The target is a phosphoribosyltransferase domain-containing protein from Enterococcus: MLNNRALFEYSDGFQEWIEFFKFKGDYQRRFAFSTELKEALSAYPHYTICPLPLSEERFGDRGFNQVSACLDAAGVTYFPLLKRKRHDTPQAGKKREERLQLQQPFEMAPDGKKMRASKVLLVDDVYTTGRTLFHAADCLLENGFTTVKSLTFAR

The starting design is a 64-residue minibinder: MLTRKEYFRIYVALEEMVENNPKLSPERKDELESYLFDLFFRLYFDGDPSVKLDVDEIVEMILQ

Computed backbone of the complex, before any changes:
């Protein structure tokens, strides 16, 4: 079993949904995949569901986190254990590390700092690089969680 | 034994080799990237002692 699973193939229908939901801000589409999402999550009993946070730039563009909106629409309990560190100004000499995503972009959110060690399922909407998932998992493992897996809406 | 940071840097280097190789088809790049992700995630997070890392063998696989 792969540790990162995709719910959907990246197809014309899914691309239309992404365009209206993520880029045009059509919040009403948050219900489109509730059944599929709940079925996929049933494979992860006893896992704490944690959506990956948007950067401040992407949140400012859209006004909502697409993963959280879909989880809410499906009636799924989730915990935002991570937040992204603020990206102020790129420093000279750091441009290569930023391009390669070598620096840790995540830190524990306040609720995550209070949580005891447990199993976490990271949920993201469109396939990100494995580097982002490694960073998120590393942050959780550094902060007392024991097992991390991931689920992505599309690949 | 390598640390998680050292494994991550190797993973990034190999992913860059795949991405930047103009001789690989898009389908082969996807296949290799999936292989690398699964291999390194098992090494890094699952800690499976039966999984071995042979960087030279992986590099040869990418360059074929």
């Amino acid at each position: 079993m792969l540790n990162n699973r995709a719910l959907f193939e990246y197809s014309d229908g899914f691309q239309e949904w992404i365009e209206f939901f993520k880029f045009k801000g059509d919040y009403q589409r948050r219900f489109a995949f509730s059944t599929e999402l709940k079925e996929a999550l049933s494979a992860y009993p006893h896992y704490t569901i944690c959506p990956l946070p948007l950067s401040e730039e992407r949140f400012g563009d859209r006004g909502f986190n697409q993963v959280s909106a879909c989880l809410d629409a499906a009636g799924v309990t989730y915990f935002p254990l991570l937040k992204r560190k603020r990206h102020d100004t790129p420093q000279a000499g750091k441009k290569r590390e930023e391009r390669l995503q070598l620096q840790q972009p995540f830190e524990m959110a306040p609720d995550g700092k209070k949580m005891r060690a447990s199993k976490v399922l990271l949920v993201d909407d469109v396939y990100t690089t494995g580097r982002t998932l490694f960073h998120a998992a590393d942050c959780l493992l550094e902060n007392g969680f024991t097992t991390v897996k991931s689920l992505t809406f599309a690949r | 034994m390598l640390t998680r940071k050292e494994y991550f840097r190797i993973y990034v280097a190999l992913e860059e080799m795949v991405e930047n190789n103009p001789k690989l088809s898009p389908e082969r790049k996807d296949e290799l990237e999936s292989y690398l992700f699964d291999l390194f995630f098992r090494l890094y997070f699952d800690g499976d002692p039966s999984v071995k890392l042979d960087v030279d063998e992986i590099v040869e696989m990418i360059l074929q």

The site centres on a target helix carrying R131, F134, A137 and L141, with acidic D138 and E142 toward one end and L100 and L102 nearby. The binder faces it with R4, F8, Y11, V12 and E16 from helix 1, and F37, F41, Y44 and F45 from helix 2.

All structures and effects on binding here are computed, not measured. Each variant is compared with the incumbent, the best design so far.

## Variant 1: Y11R

Q: Is Y11R expected to increase the binder's affinity for the target?

A: No; a large decrease is expected. In helix 1, Y11 lies against target G130, R131 and F134. With arginine, the binder cannot be placed reliably, plausibly because a packing ring gives way to a positive charge beside target R131. We keep the starting design.

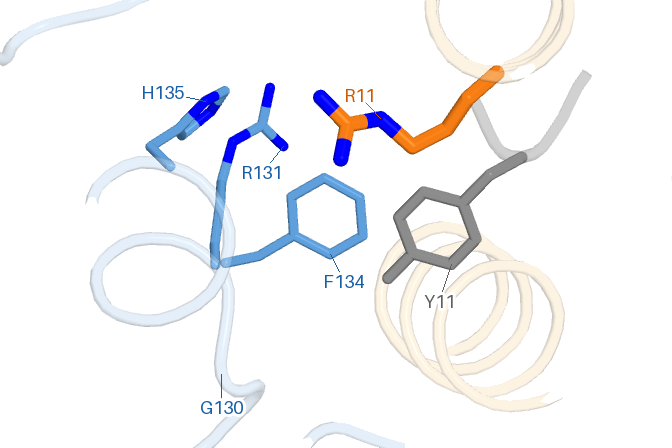
Y11R, with the old side chain gray, the new one orange, and target G130, R131, F134 and H135 blue. Only one of the repeated predictions is pictured each time, with dashes for its possible hydrogen bonds; the description keeps to bonds found in a majority of the models.

## Variant 2: Y44M

Q: What is your verdict on Y44M: a help, a hindrance, or neither?

A: A predicted help. Both side chains reach from helix 2 to target F134, and the binder's neighbouring F45 now also meets target D138. Flexible methionine may let the helix settle more comfortably. Y44M is carried forward.

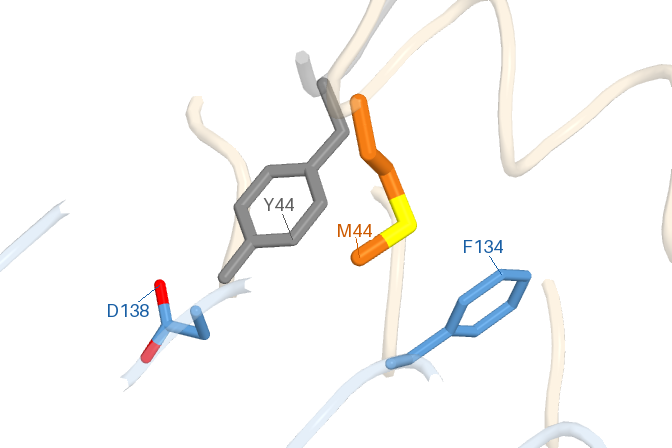
Y44M with target F134 and D138.

## Variant 3: Y11R

Q: With M44 in place, how does Y11R affect the thermodynamic favourability of binding?

A: It goes down sharply in the prediction. Again the ring lying against target G130, R131 and F134 is removed, and no dependable bound arrangement emerges. M44 does not rescue this mutation, so Y11 stays.

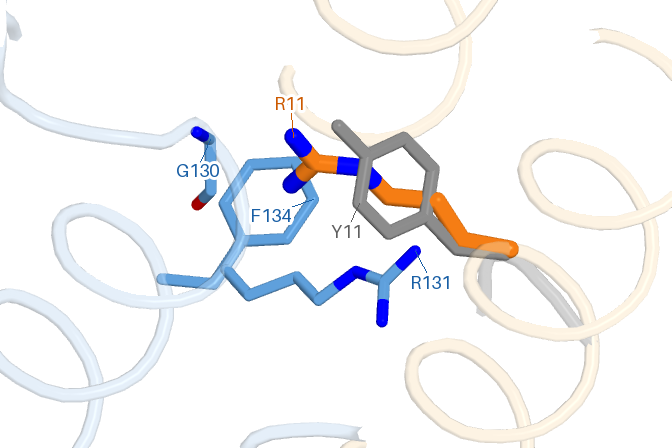
Y11R laid onto the earlier design's pose, with target G130, R131 and F134.

## Variant 4: D38T

Q: With D38T, is binding tightened or loosened?

A: Loosened, by the look of the model. D38 in helix 2 only grazes target L2 and N4, and threonine makes no lasting contact. So small a change does not explain the setback. The incumbent stands.

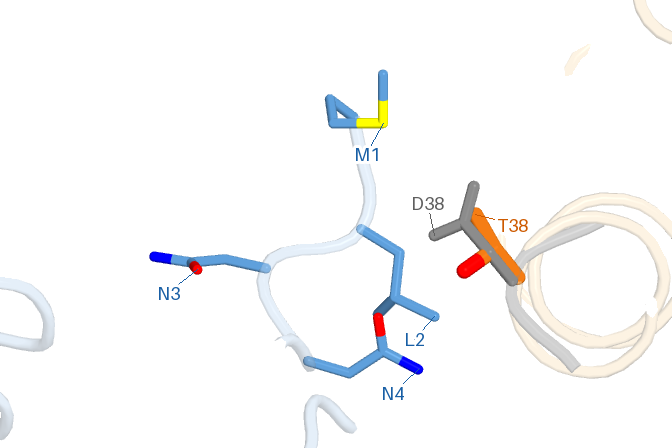
D38T near target M1, L2, N3 and N4.

## Variant 5: F8T

Q: Does the F8T variant gain or lose affinity compared with the incumbent?

A: It is predicted to lose a great deal. F8 in helix 1 nestles among target L102, R131, F134 and H135, bridging a loop and the central helix. Threonine is probably too small and polar to fill that space, and no convincing complex results. We keep F8.

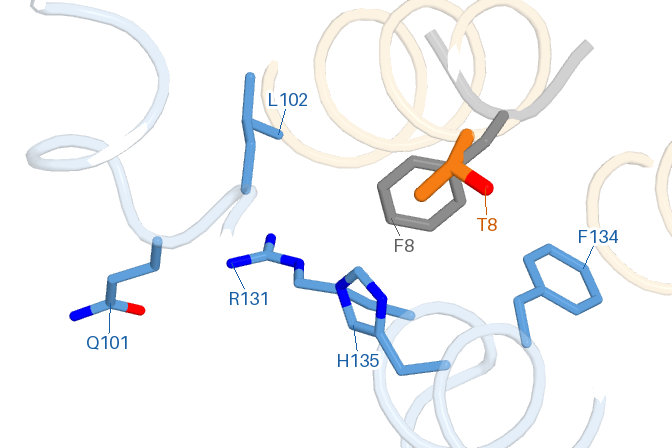
F8T among target Q101, L102, R131, F134 and H135.

## Variant 6: F45I

Q: Can F45I be regarded as beneficial for engaging the target?

A: Yes, the computed benefit is large. In helix 2, isoleucine keeps phenylalanine's contacts with target F134, A137 and L141 but drops D138, while binder D46 gains a salt bridge to target K149. A compact aliphatic group may fit this hydrophobic patch better than a ring. F45I joins Y44M in the incumbent.

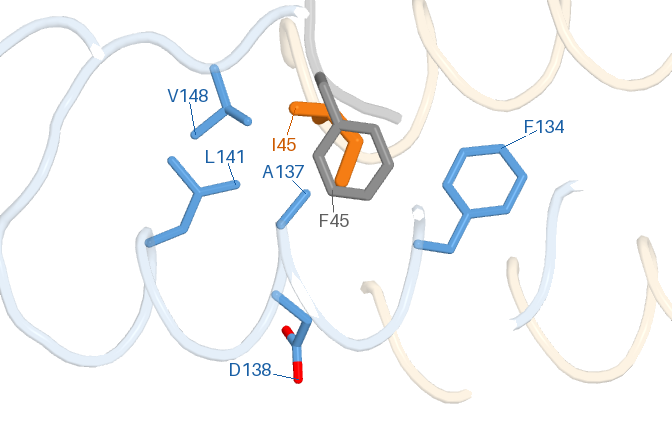
F45I with target F134, A137, D138, L141 and V148.

## Variant 7: V51I

Q: Should we expect V51I to increase affinity?

A: No; essentially no change is expected. Position 51 lies in a binder loop, where neither side chain holds a contact with the target. V51 stays.

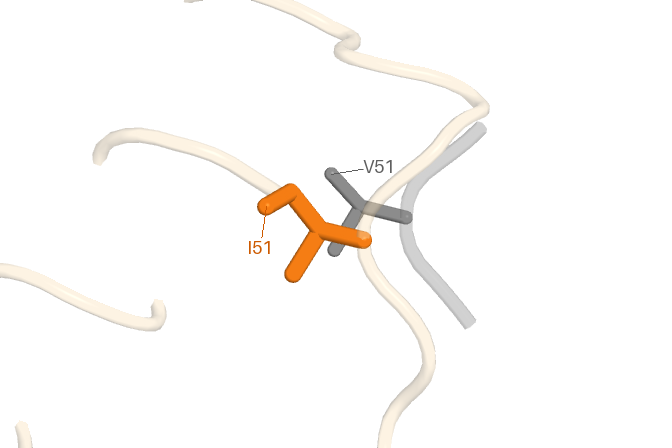
V51I, with no target residue close enough to draw.

## Variant 8: M44L

Q: Would you call M44L a help, a hindrance, or neither?

A: A hindrance, as modelled. Leucine still meets target F134, and the loss comes despite a new salt bridge from binder E16 to target R99 and a hydrogen bond from binder D46 to target N3. The contacts leave this unexplained, though unbranched methionine may adapt to F134 better than leucine or tyrosine. We keep M44.

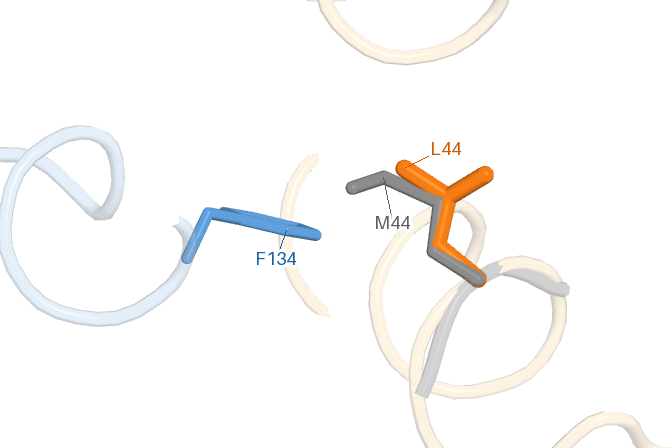
M44L beside target F134.

## Variant 9: F41W

Q: What does F41W do to the favourability of binding?

A: It is predicted to go up. F41 in helix 2 touches target N3, F134, V148 and K149. Tryptophan keeps these, adds target L133, A137 and S150, and hydrogen-bonds to the backbone of V148. Its broader ring and its NH donor, which phenylalanine lacks, probably both contribute. The incumbent now carries Y44M+F45I+F41W.

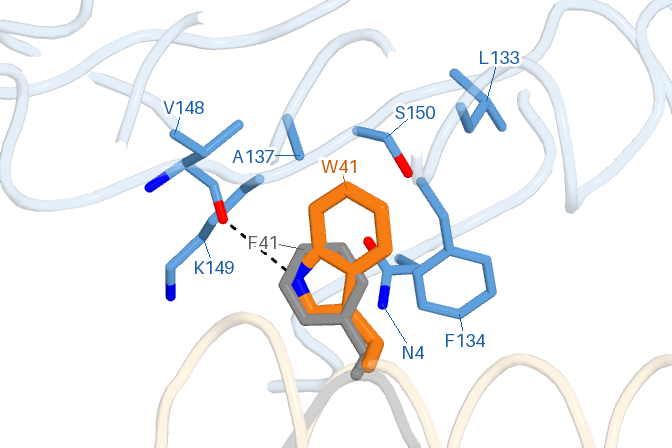
F41W among target L133, F134, A137, V148, K149 and S150.

## Variant 10: V12E

Q: Does V12E tighten or loosen binding?

A: It loosens it, in the prediction. V12 in helix 1 rests against target L100, L102 and R131, whereas glutamate offers only a salt bridge to R131. Binder F8 and R9 also lose target L102, and binder Y11 loses target R131. The charge pair apparently cannot repay the lost packing, so V12 stays.

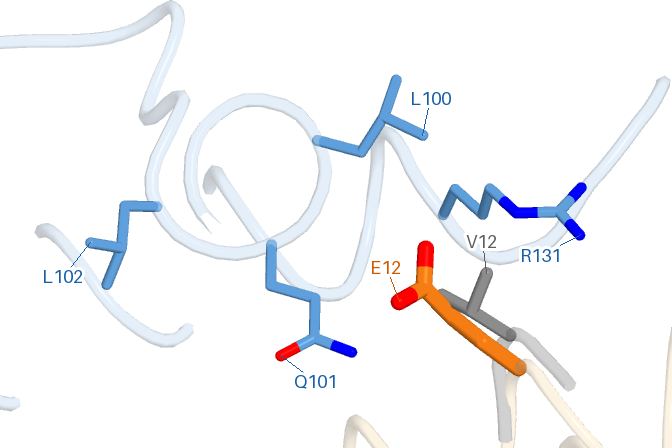
V12E with target L100, Q101, L102 and R131.

## Variant 11: E19Q

Q: Is affinity gained or lost with E19Q?

A: Neither; predicted affinity is about the same. E19 in helix 1 merely brushes target R131, and glutamine has no steady partner. Elsewhere, binder E15 picks up target T129 and binder F37 picks up target N3 and Y127, while binder W41 loses target S150. The incumbent stands.

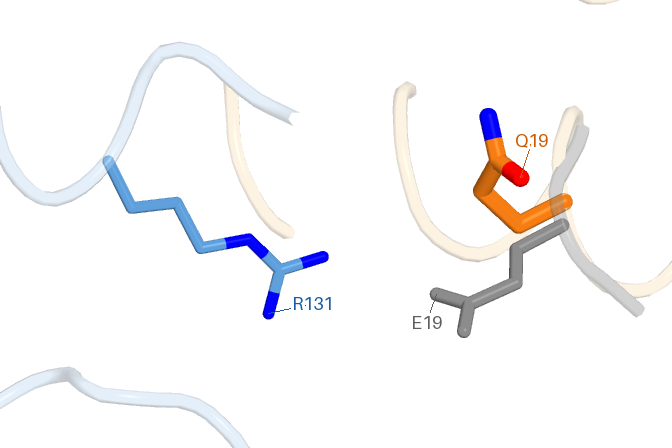
E19Q near target R131.

## Variant 12: D38Y

Q: Is D38Y beneficial for engaging the target?

A: No, it is computed to be inconsequential. Aspartate skims target L2, and even the much larger tyrosine only skims L2 and N3, seemingly finding no pocket. We keep D38.

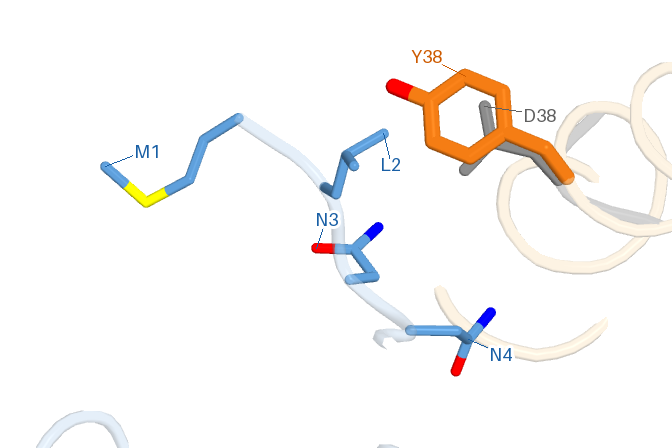
D38Y near target M1, L2, N3 and N4.

## Variant 13: E19R

Q: Is E19R expected to raise affinity?

A: No; little change is expected. Arginine brings a like charge close to target R131, which glutamate only brushed. Perhaps there is room at this edge for water to soften the repulsion. E19 stays.

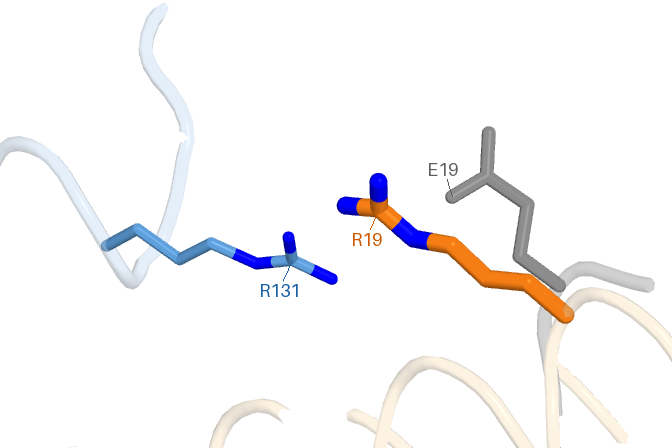
E19R near target R131.

## Variant 14: R9L

Q: Your verdict on R9L: help, hindrance, or neither?

A: Neither, really, in the model. R9 in helix 1 forms a salt bridge with target E97 and leans on target L102. Leucine keeps only the L102 contact, suggesting that the bridge adds little overall. The incumbent keeps R9.

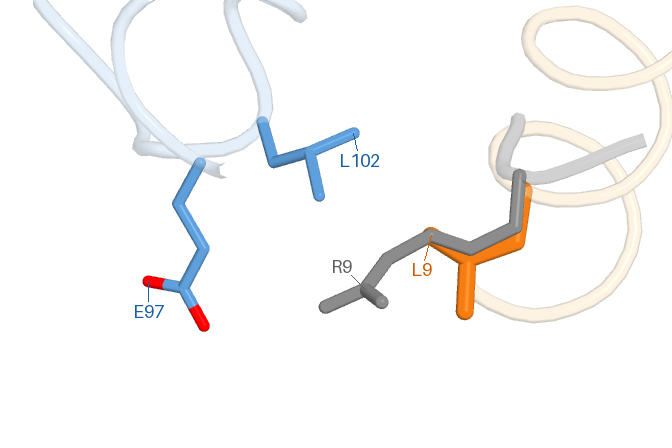
R9L with target E97 and L102.

## Variant 15: E16D

Q: How is the favourability of binding affected by E16D?

A: It is essentially unaffected, as computed. The shorter acid still reaches from helix 1 to pair with target R131, but no longer touches target L100. Binder V12 also loses L100, and binder R9 loses target L102. The salt bridge may be what counts here. We keep E16.

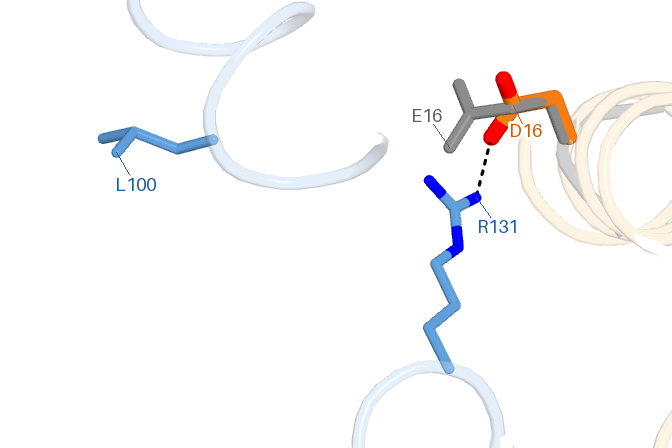
E16D with target L100 and R131.

## Variant 16: Y11F

Q: With Y11F, is binding tighter or looser?

A: Seemingly neither, going by the prediction. In this incumbent, Y11 touches target R131 and F134; phenylalanine retains only F134. Binder E15 and F37 gain contacts with target T129 and Y127 respectively, and binder D30 forms a salt bridge with target R155. Set beside Y11R, this suggests that the ring matters more than its hydroxyl. Y11 stays.

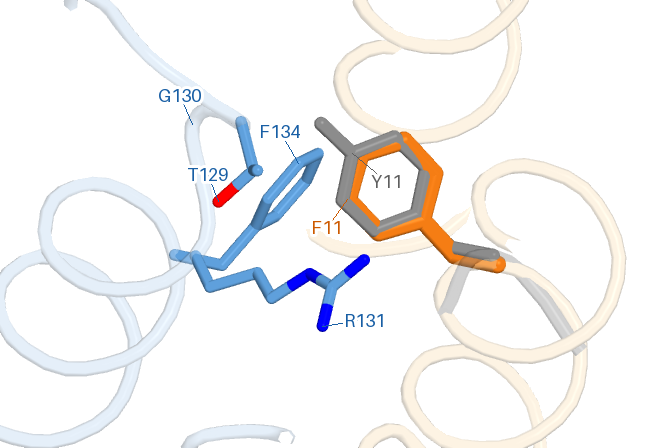
Y11F with target T129, G130, R131 and F134.

## Variant 17: D38V

Q: Does the D38V variant gain or lose affinity?

A: Neither; modelled affinity is conserved. The faint contact with target L2 disappears, as does binder V12's contact with target L100. The contacts do not tell us why similarly shaped threonine fares worse on an earlier incumbent. We keep D38.

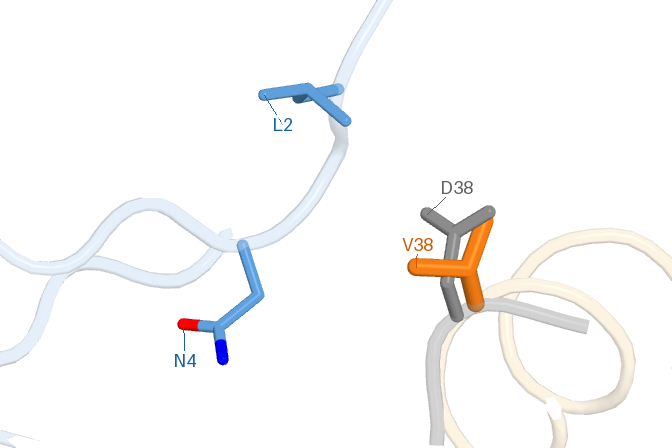
D38V near target L2 and N4.

## Variant 18: F8W

Q: Can we regard F8W as beneficial for binding?

A: No, it is predicted to be detrimental. Tryptophan keeps target L102, R131, F134 and H135, adds Q101, and hydrogen-bonds to the backbone of target R99 and Q101. Binder E16, F37 and D38 gain contacts too. However, binder Y11 and V12 lose target R131, and binder R9 loses target L102. The bulkier ring may nudge helix 1 out of its seat, so F8 stays.

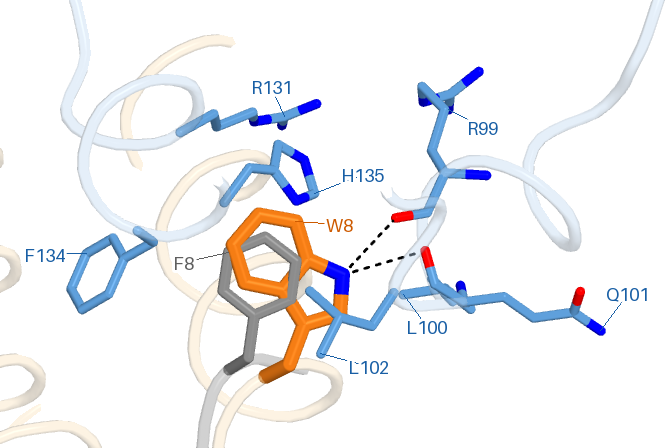
F8W among target R99, Q101, L102, R131, F134 and H135.

## Variant 19: P26E

Q: Do you expect P26E to increase affinity?

A: No; no real change is expected. Neither proline nor glutamate engages the target from this position in helix 2. The incumbent stands.

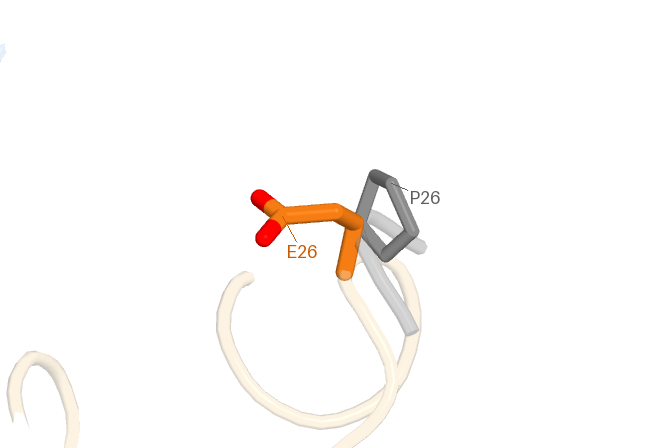
P26E, with no target residue close enough to draw.

## What this target wants

The best design overall carries F41W+Y44M+F45I and is predicted to bind far better than the start: MLTRKEYFRIYVALEEMVENNPKLSPERKDELESYLFDLFWRLMIDGDPSVKLDVDEIVEMILQ

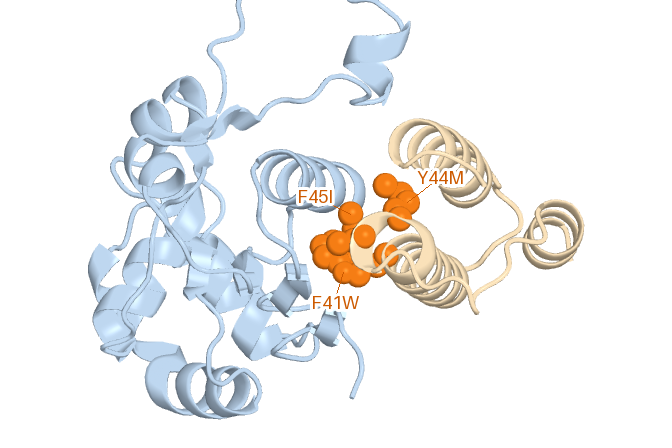
The final complex, with the target pale blue, the binder pale orange, and the side chains of F41W+Y44M+F45I as orange spheres.

The predictions favour a hydrophobic collar around target F134, built from binder F8, Y11, F37, F40, W41, M44 and I45. On helix 1, they prefer phenylalanine at 8, tyrosine or phenylalanine at 11, and nonpolar valine at 12. On helix 2, they prefer tryptophan at 41, reaching the backbone of target V148, flexible methionine at 44, and compact isoleucine at 45.

Around this core, binder R4 pairs with target D138 and E142, and binder E15 and E16 with target R131, although no variant removes those charges. The mutations tried at binder positions 9, 16, 19, 26 and 51 make little difference, and none at 38 helps.

The predictions argue against arginine at 11, glutamate at 12, threonine at 38, leucine at 44, and either threonine or tryptophan at 8. They favour matching each side chain to its space over simply adding bulk or contacts.